A surface that mixes acidic side chains with exposed hydrophobic ones poses a chemical dilemma: a binder has to cover the greasy patches without leaving nearby carboxylates cut off from water and unpaired. The target here, a sequence from bacterial endonuclease MutS2, presents such a surface where an extended loop runs beside a helix.

Target sequence: MDSKNVQTDAVELEPVEIEINGVLDLHQFSPKNTKDVVSVYLDECLALGIDTVRIIHGKGVGIQRQIVHSVLKRHPAVVEFKDADSWAGGWGATVVSLDLSHRLSEEQGV

The binder is a nanobody of 125 residues, which starts as: QVQLQESGGGLVQAGGSLRLSCTTSGFTSSLRILSWFRQAPGEEREFVGAIYIAGGSTDYADSVKGRFTISRDNAKNTFYLQMNSLKTEDTAVYYCAATSKLRFGWNEEDIYDYWGQGTQVTVSS

Backbone model:
């Protein structure tokens, strides 16, 4: 079995540097990578003390939105999430509230 | 500057296990991703696995998934590559690599700013 068939249809992911500023735009990522990208981004936001995250996934048929919501339901630090207000993307974006008591940062100094 | 030093390489029989260590020193609090790569003679260096340091999420190349595990010690200065069920095709020089930037595409060696010198793993049949 060749690695391309086993590794799904993923092309080698181009390196994409993401600012950790509370906004995650998923336009550059395939649905197959969305789960990992969202999970890692939330962990980085927690480490920096950012408690509100807006994830931009688009409106389409809702595949990325469903993947995003699935990740959010399982992430232990997520307090709640909802569609963004209409001026902030509506159901094409999800606003996430995080519980900072789940921080994993070395900056806690203990 | 961050420094990385691998250790724990050696000769091991196929089917056996070996644990590699990557000791980090310097300004390590800024590190975001640590990964392992390997290079067999005459081949390009290939991705083995990575850990996102903040949350501990890991990912692995398909060729090693289920056999290799990346972990970190409690002192936070050493990362491990536990290699189980070793095969002769796992023979290579193993490198640890790290970056202080959050990037996706961690299987690309170009994203890593810091590299160790490598440790030889030889798997005999």
């Amino acid at each position: 079995m060749d690695s391309k068939n086993v590794q799904t249809d993923a092309v080698e992911l181009e390196p994409v540097e993401i600012e950790i500023n509370g906004v995650l735009d998923l336009h550059q990522f395939s649905p197959k990578n969305t789960k990992d990208v969202v999970s890692v981004y939330l962990d980085e936001c927690l480490a920096l003390g950012i408690d509100t995250v807006r994830i931009i996934h688009g409106k389409g048929v809702g595949i990325q939105r469903q993947i995003v919501h699935s990740v959010l339901k399982r992430h232990p630090a997520v307090v709640e999430f909802k569609d963004a207000d209409s001026w902030a993307g509506g159901w094409g974006a999800t606003v996430v509230s995080l519980d900072l008591s789940h921080r994993l940062s070395e900056e806690q100094g203990v | 500057q961050v420094q990385l030093q691998e250790s724990g390489g050696g000769l091991v029989q196929a089917g056996g296990s070996l644990r590699l260590s990557c000791t980090t020193s310097g300004f390590t609090s800024s590190l975001r991703i640590l990964s392992w790569f390997r290079q067999a003679p005459g081949e390009e260096r290939e991705f083995v696995g990575a850990i996102y340091i903040a949350g501990g999420s890991t990912d692995y190349a398909d060729s090693v998934k289920g056999r290799f595990t990346i972990s970190r010690d409690n002192a936070k200065n050493t990362f491990y590559l536990q290699m189980n069920s070793l095969k002769t095709e796992d023979t290579a020089v193993y490198y640890c690599a790290a970056t202080s930037k959050l990037r996706f595409g961690w299987n690309e060696e170009d994203i890593y700013d810091y590299w160790g010198q490598g440790t030889q793993v030889t798997v005999s049949s």

All structures and outcomes here come from computation, not from experiment. Residues are numbered sequentially along each chain, without an antibody numbering scheme. Every mutation is in the binder, and each step is compared with the baseline, the best design so far.

Problem 1. Is predicted binding preserved in the variant with R103Y and E108D?

Solution. It is preserved and greatly improved. In CDR3, Y103 keeps the arginine's contacts with target V16 and E17 and adds P15, while position 108 touches P15 with either acid. Binder F104 loses contact with target V40. An aromatic ring against proline is a plausible source of the gain, though the two mutations are not tested separately. Both enter the baseline.

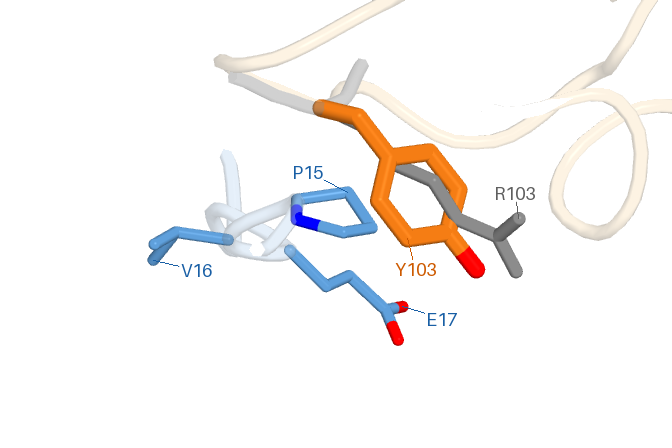
R103Y beside target P15, V16 and E17, with the old side chain gray, the new one orange and target residues blue. Dashes in these pictures mark polar contacts in a single prediction; the text follows the consensus of the predictions, so the two can differ.

Problem 2. Is G55A a help, a hindrance or neither for predicted binding?

Solution. A hindrance. G55 in CDR2 only grazes target D43, whereas alanine rests against it. The methyl group may crowd the carboxylate, or the loop may need glycine's backbone freedom. The baseline keeps G55.

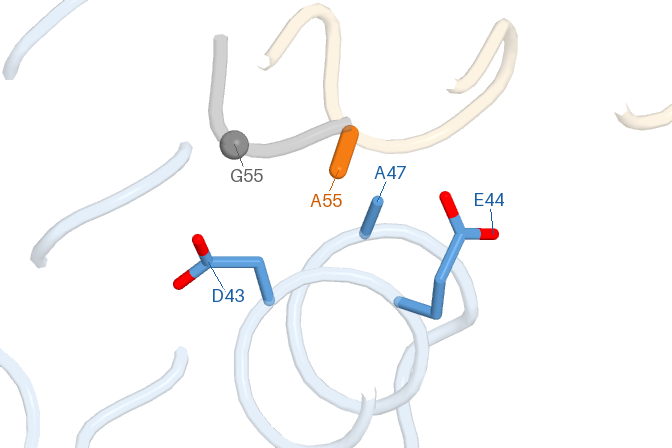
G55A with target D43, E44 and A47.

Problem 3. Should the variant with R32F, G55D and L102V be considered a downgrade?

Solution. Yes, a large predicted downgrade. In the baseline, R32 of CDR1 forms a salt bridge with target E44, while L102 of CDR3 makes a backbone hydrogen bond with target I18 and lies against I18, I20 and E44. The variant cannot be placed reliably, so its contacts are unknown. Removing a positive charge and adding an acid near target D43 probably suits this surface poorly, but no single mutation can be blamed.

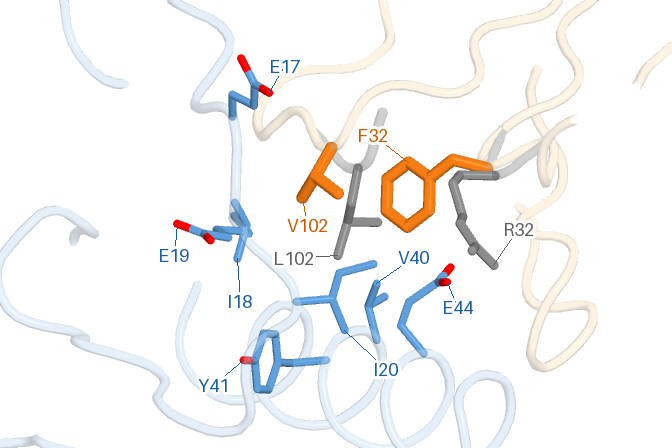
L102V and R32F, laid onto the baseline's pose, near target I18, I20 and E44.

Problem 4. Explain whether Y103F with D108P gains or loses affinity.

Solution. Neither; predicted affinity is conserved. F103 still meets target P15 and E17, though no longer V16, and P108 touches P15 as the aspartate does. This suggests that neither the hydroxyl at 103 nor the charge at 108 is essential. The baseline is unchanged.

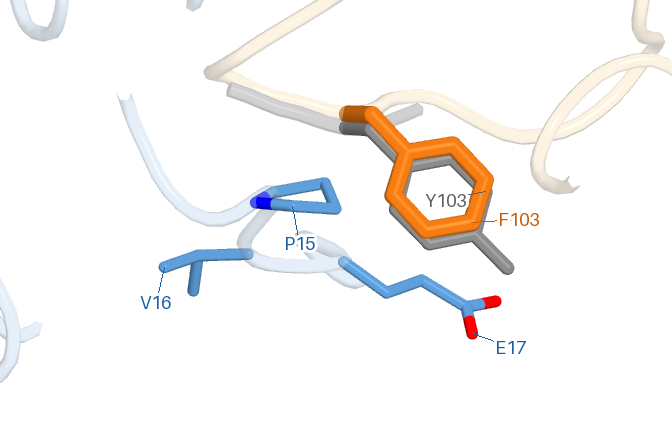
Y103F with target P15, V16 and E17.

Problem 5. Is the Y52W version expected to be a better binder than the baseline?

Solution. No, it is predicted to be poorer. Either ring at this CDR2 position lies on target V40. Binder R32 gains contact with target I20, but binder A54 loses target E44, so the larger indole may disturb the neighbouring fit. Y52 stays.

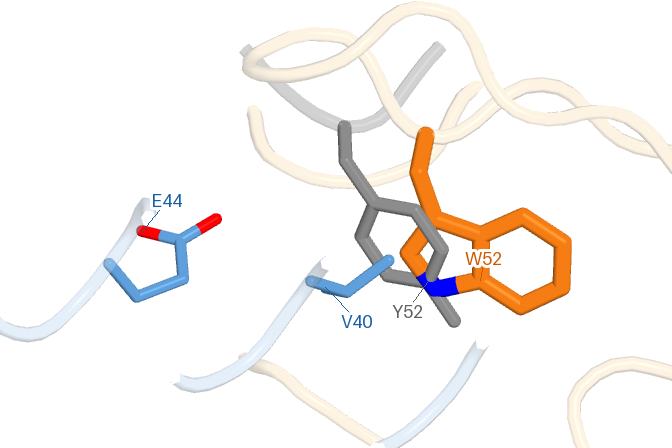
Y52W with target V40 and E44.

Problem 6. What is the binding outcome of G55Y with S57T?

Solution. A large predicted reduction. Both original CDR2 residues just brush target D43, and the variant has no dependable modelled pose. A bulky ring may fit badly where even alanine is unfavorable, although S57T could also contribute. Neither is kept.

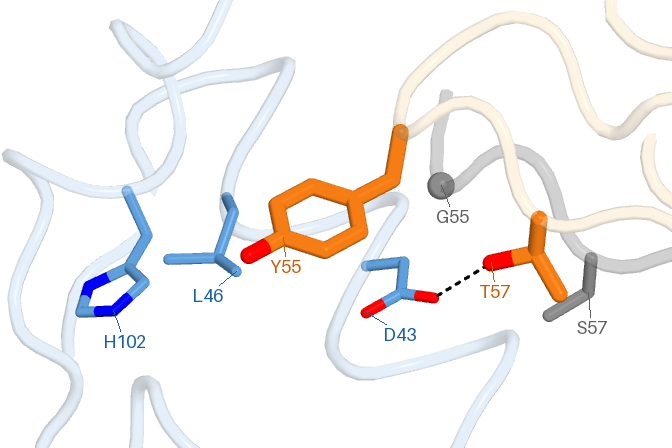
G55Y and S57T with target D43, L46 and H102.

Problem 7. Is binding preserved with Y103W and I111A?

Solution. No, it is predicted to fall sharply. W103 touches target P15, V16 and E17 just as tyrosine does, and A111 in CDR3 still reaches P15, so the contacts do not explain the loss. Alanine may cover the proline less fully than isoleucine, or tryptophan may fit less well. The baseline stands.

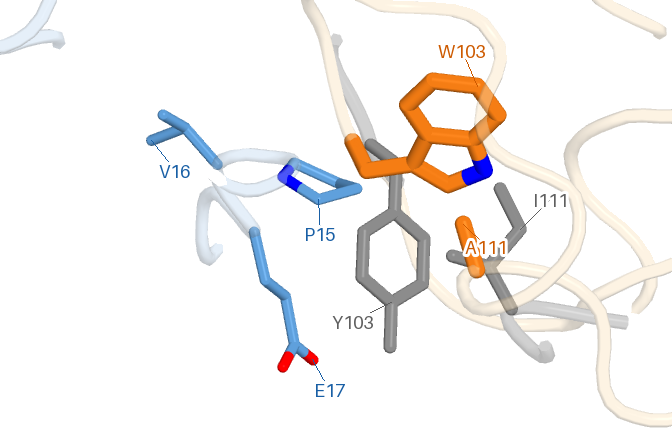
Y103W and I111A with target P15, V16 and E17.

Problem 8. What is the verdict on R32Q, A54L and F104E together: help, hindrance or neither?

Solution. A severe hindrance to predicted binding, with no reliable pose. In the baseline, R32 and A54 both meet target E44. F104 of CDR3 hydrogen-bonds backbone to backbone with target V16 and sets its ring among F29, N33, D36 and V37. A carboxylate in that partly hydrophobic, partly acidic spot is probably costly, as is losing the R32 salt bridge, but the effects cannot be separated.

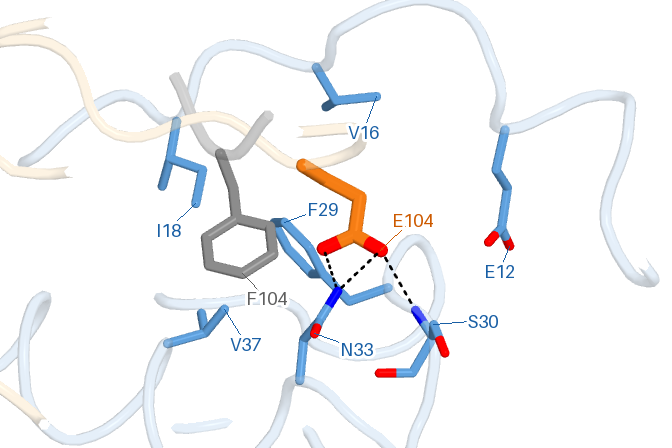
F104E with target V16, I18, F29, N33 and V37.

Problem 9. Does the combination of G55R, S57H and K101A count as a downgrade?

Solution. Yes, a steep one in the prediction. R55 forms a salt bridge and H57 a hydrogen bond with target D43, which the old residues hardly reach. However, binder A54 loses target E44, and A101 in CDR3 touches target E17 without lysine's complementary charge. The new polar bonds apparently fail to repay the costs, which may include giving up G55.

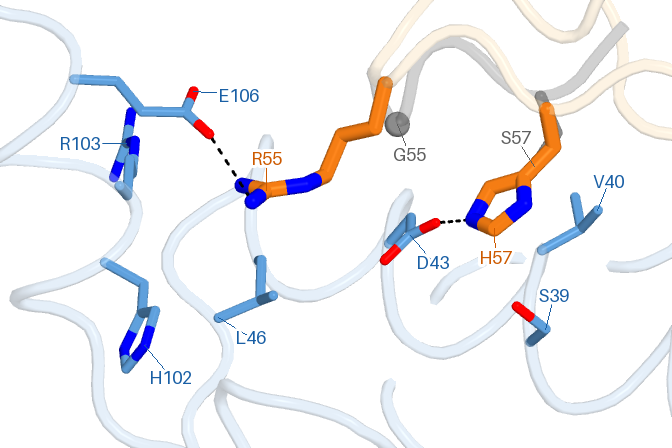
G55R and S57H with target S39, V40, D43 and L46.

Problem 10. Explain whether the variant with S57R, D108A and D110R gains or loses affinity.

Solution. It gains predicted affinity, and the pose shifts. R57 rests on target S39 and forms a salt bridge with D43. A108 retains target P15, which R110 now also touches, whereas D110 has no stable partner. Removing two acids and adding two arginines plausibly suits the acidic site, though the credit belongs to the set. All three are carried forward.

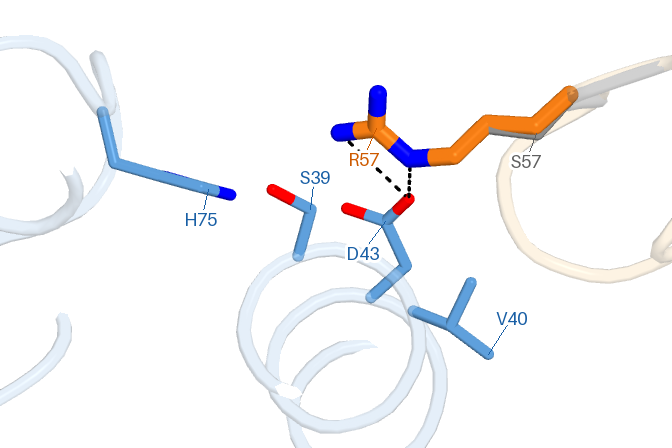
S57R with target S39, V40, D43 and H75.

Problem 11. Is the T58S version a better binder than the baseline?

Solution. Yes, it is predicted to be better. Neither threonine nor serine at this CDR2 position makes a lasting contact with the target, so the contacts offer no explanation. S58 joins the baseline.

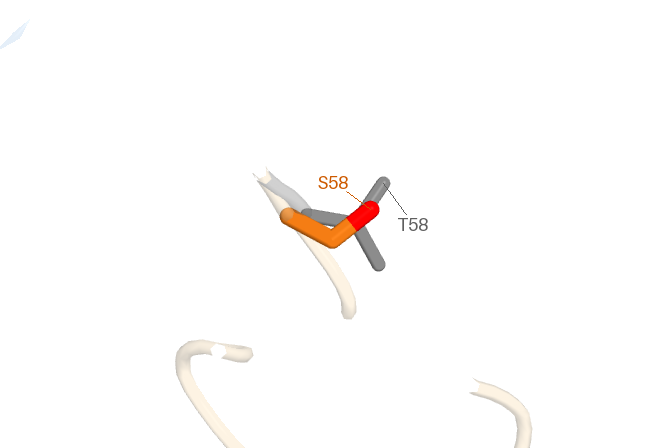
T58S, with no target residue close enough to be drawn.

Problem 12. What happens to binding with G55T, Y103R and I111M?

Solution. A large reduction is predicted. T55 presses on target D43, M111 keeps target P15, and R103 gains a salt bridge with target E17 but loses V16. Binder F104 trades target N33 for I18 and V40, while binder A54 and L102 lose their packing against target E44 and I18, respectively. The result agrees with a preference for G55 and Y103 without isolating either.

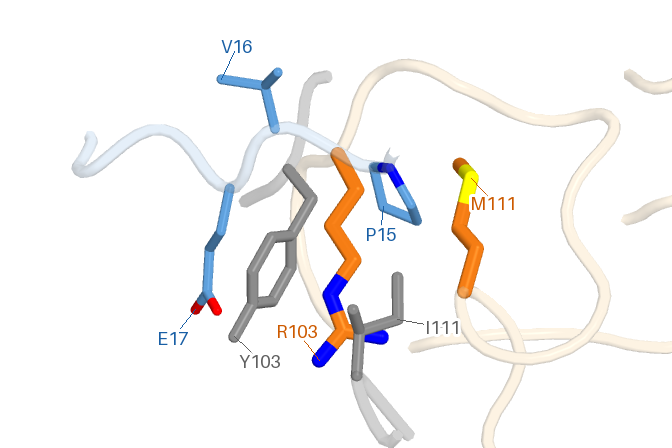
Y103R and I111M with target P15, V16 and E17.

Problem 13. Is binding preserved when Y52W is made in the present baseline?

Solution. No, predicted binding is reduced. As in step 5, W52 stays on target V40 and binder R32 picks up target I20, but here binder F104 loses target D36. A loss in two backgrounds suggests that tryptophan itself fits less well than tyrosine.

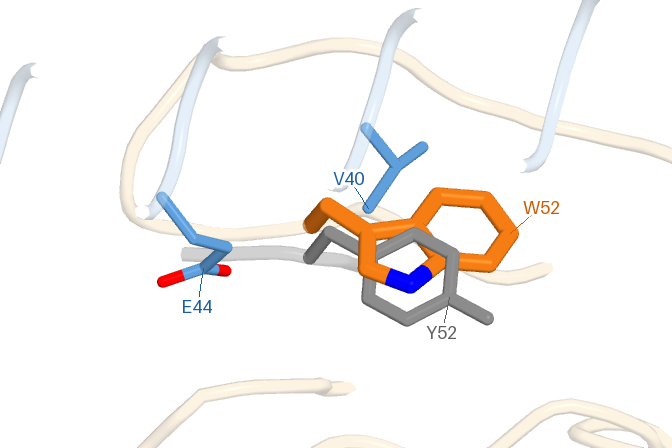
Y52W beside target V40 and E44.

Problem 14. Does F104W help binding, hinder it or do neither?

Solution. Neither, according to the prediction. W104 keeps the backbone hydrogen bond with target V16 and the contacts with F29, N33, D36 and V37, and it adds Q7 in a shifted pose. The site seems to accept a larger ring without rewarding it. F104 remains.

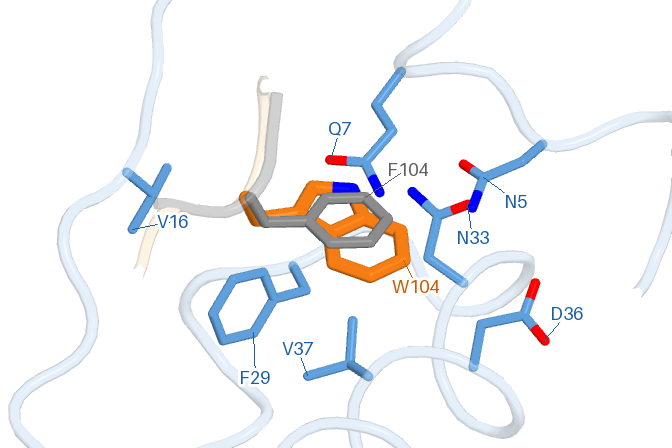
F104W with target Q7, V16, F29, N33, D36 and V37.

Problem 15. Should Y52W with G105K be considered a downgrade?

Solution. Yes, a large predicted downgrade. W52 shows the same contact changes as in step 13. G105 in CDR3 only skims target L13 and P15, whereas K105 leans on P15, and binder A108 loses that proline. Since Y52W alone costs less, the lysine probably adds to the penalty in this pairing.

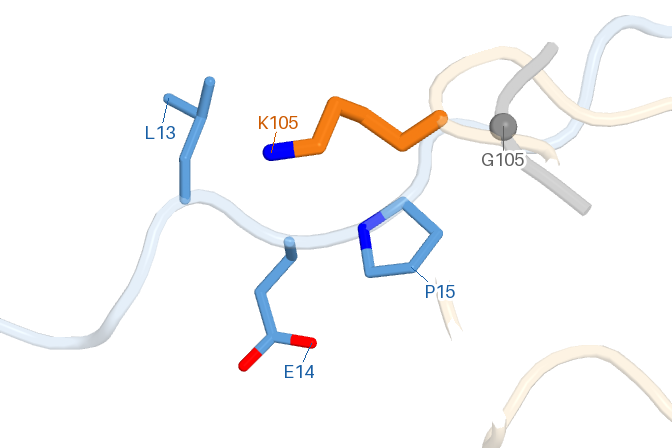
G105K with target L13, E14 and P15.

Problem 16. Explain whether G105I gains or loses affinity.

Solution. Neither; computed affinity is about the same. I105 settles against target P15 and the pose moves, while binder A108 loses P15 and binder F104 loses its backbone hydrogen bond with target V16. New hydrophobic contact may offset those losses. The baseline keeps G105.

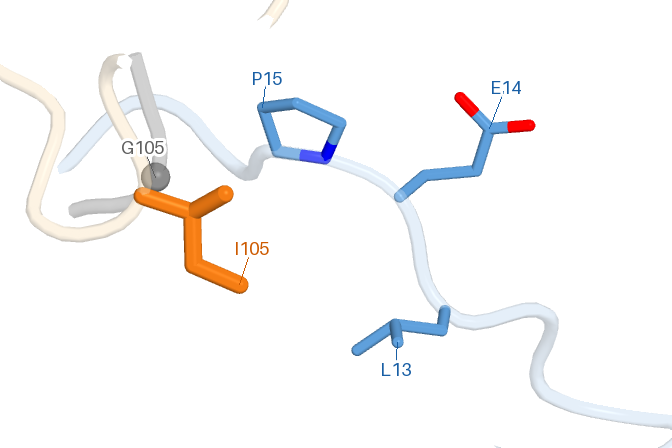
G105I with target L13, E14 and P15.

Problem 17. Do Y52L, G55Y and R110Y make a better binder?

Solution. No, a much poorer one is predicted. L52 still touches target V40 and Y55 lies against target D43, but binder A54 loses target E44. Y110 keeps target P15 while forfeiting the salt bridge that R110 makes with target E14 in the current baseline. Lost charge pairing and crowding in CDR2 are both plausible causes.

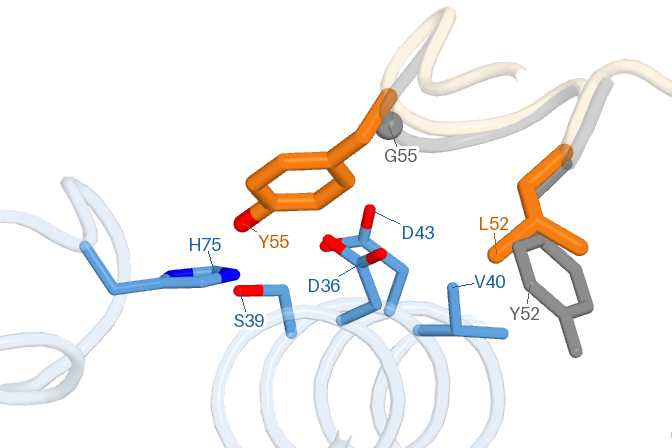
G55Y and Y52L, with the old binder laid onto the new pose, near target D36, S39, V40 and D43.

Problem 18. What is the binding outcome of Y52S with F104I?

Solution. A predicted reduction. S52 no longer holds target V40, although binder L102 and W106 reach it as the pose shifts. I104 keeps the backbone bond with target V16 and the contacts with F29 and V37, exchanging N33 and D36 for I18. The rearrangement apparently does not make up for the two missing rings, and neither mutation is kept.

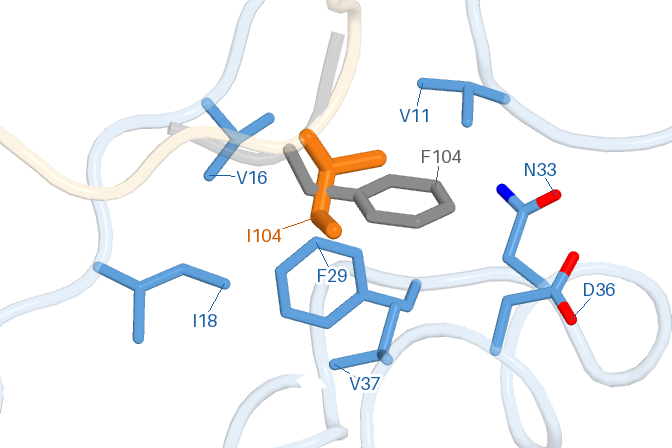
F104I with target V16, I18, F29, N33, D36 and V37.

The best design overall comes from step 11 and is predicted to bind far better than the start, from which it differs by S57R, T58S, R103Y, E108A and D110R.

Final sequence: QVQLQESGGGLVQAGGSLRLSCTTSGFTSSLRILSWFRQAPGEEREFVGAIYIAGGRSDYADSVKGRFTISRDNAKNTFYLQMNSLKTEDTAVYYCAATSKLYFGWNAERIYDYWGQGTQVTVSS

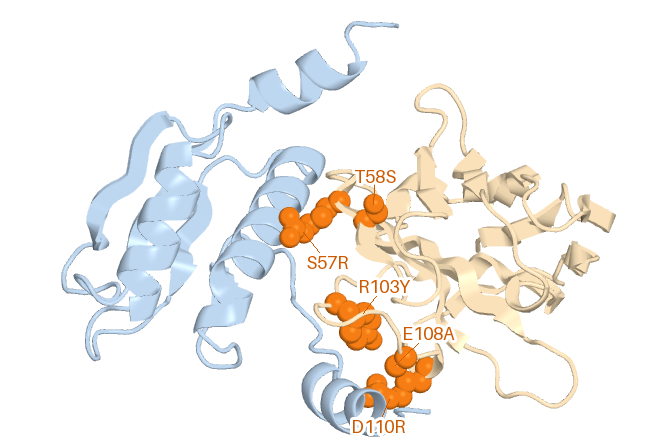
The whole final complex, with the target pale blue, the binder pale orange and the side chains that differ from the start as orange spheres.

The predictions favor a binder whose CDR3 runs along the target's loop, with L102 and F104 making backbone hydrogen bonds to target I18 and V16. Leucine at 102 covers target I18 and I20, and position 104 suits phenylalanine or tryptophan against target F29 and V37. Tyrosine, or probably phenylalanine, at 103 joins binder I111 around target P15, while position 108 appears tolerant. On the target's helix, V40 is best served by tyrosine at binder position 52, among the residues tried.

Around this core, the predictions favor positive charges facing the target's acids: binder R32 with target E44, R110 with E14, and K101 beside E17. Binder R57 pairs with target D43 when introduced, though that bridge is not among the final model's steady contacts. Serine is favored at 58 for reasons the contacts do not reveal.

The predictions argue against tryptophan at 52 and against replacing G55, since every variant that does either fares worse. Removing R32, shrinking I111 and placing an acid at 104 also look risky, although that evidence comes only from combined mutations. An added salt bridge does not ensure better predicted binding when the surrounding fit changes too.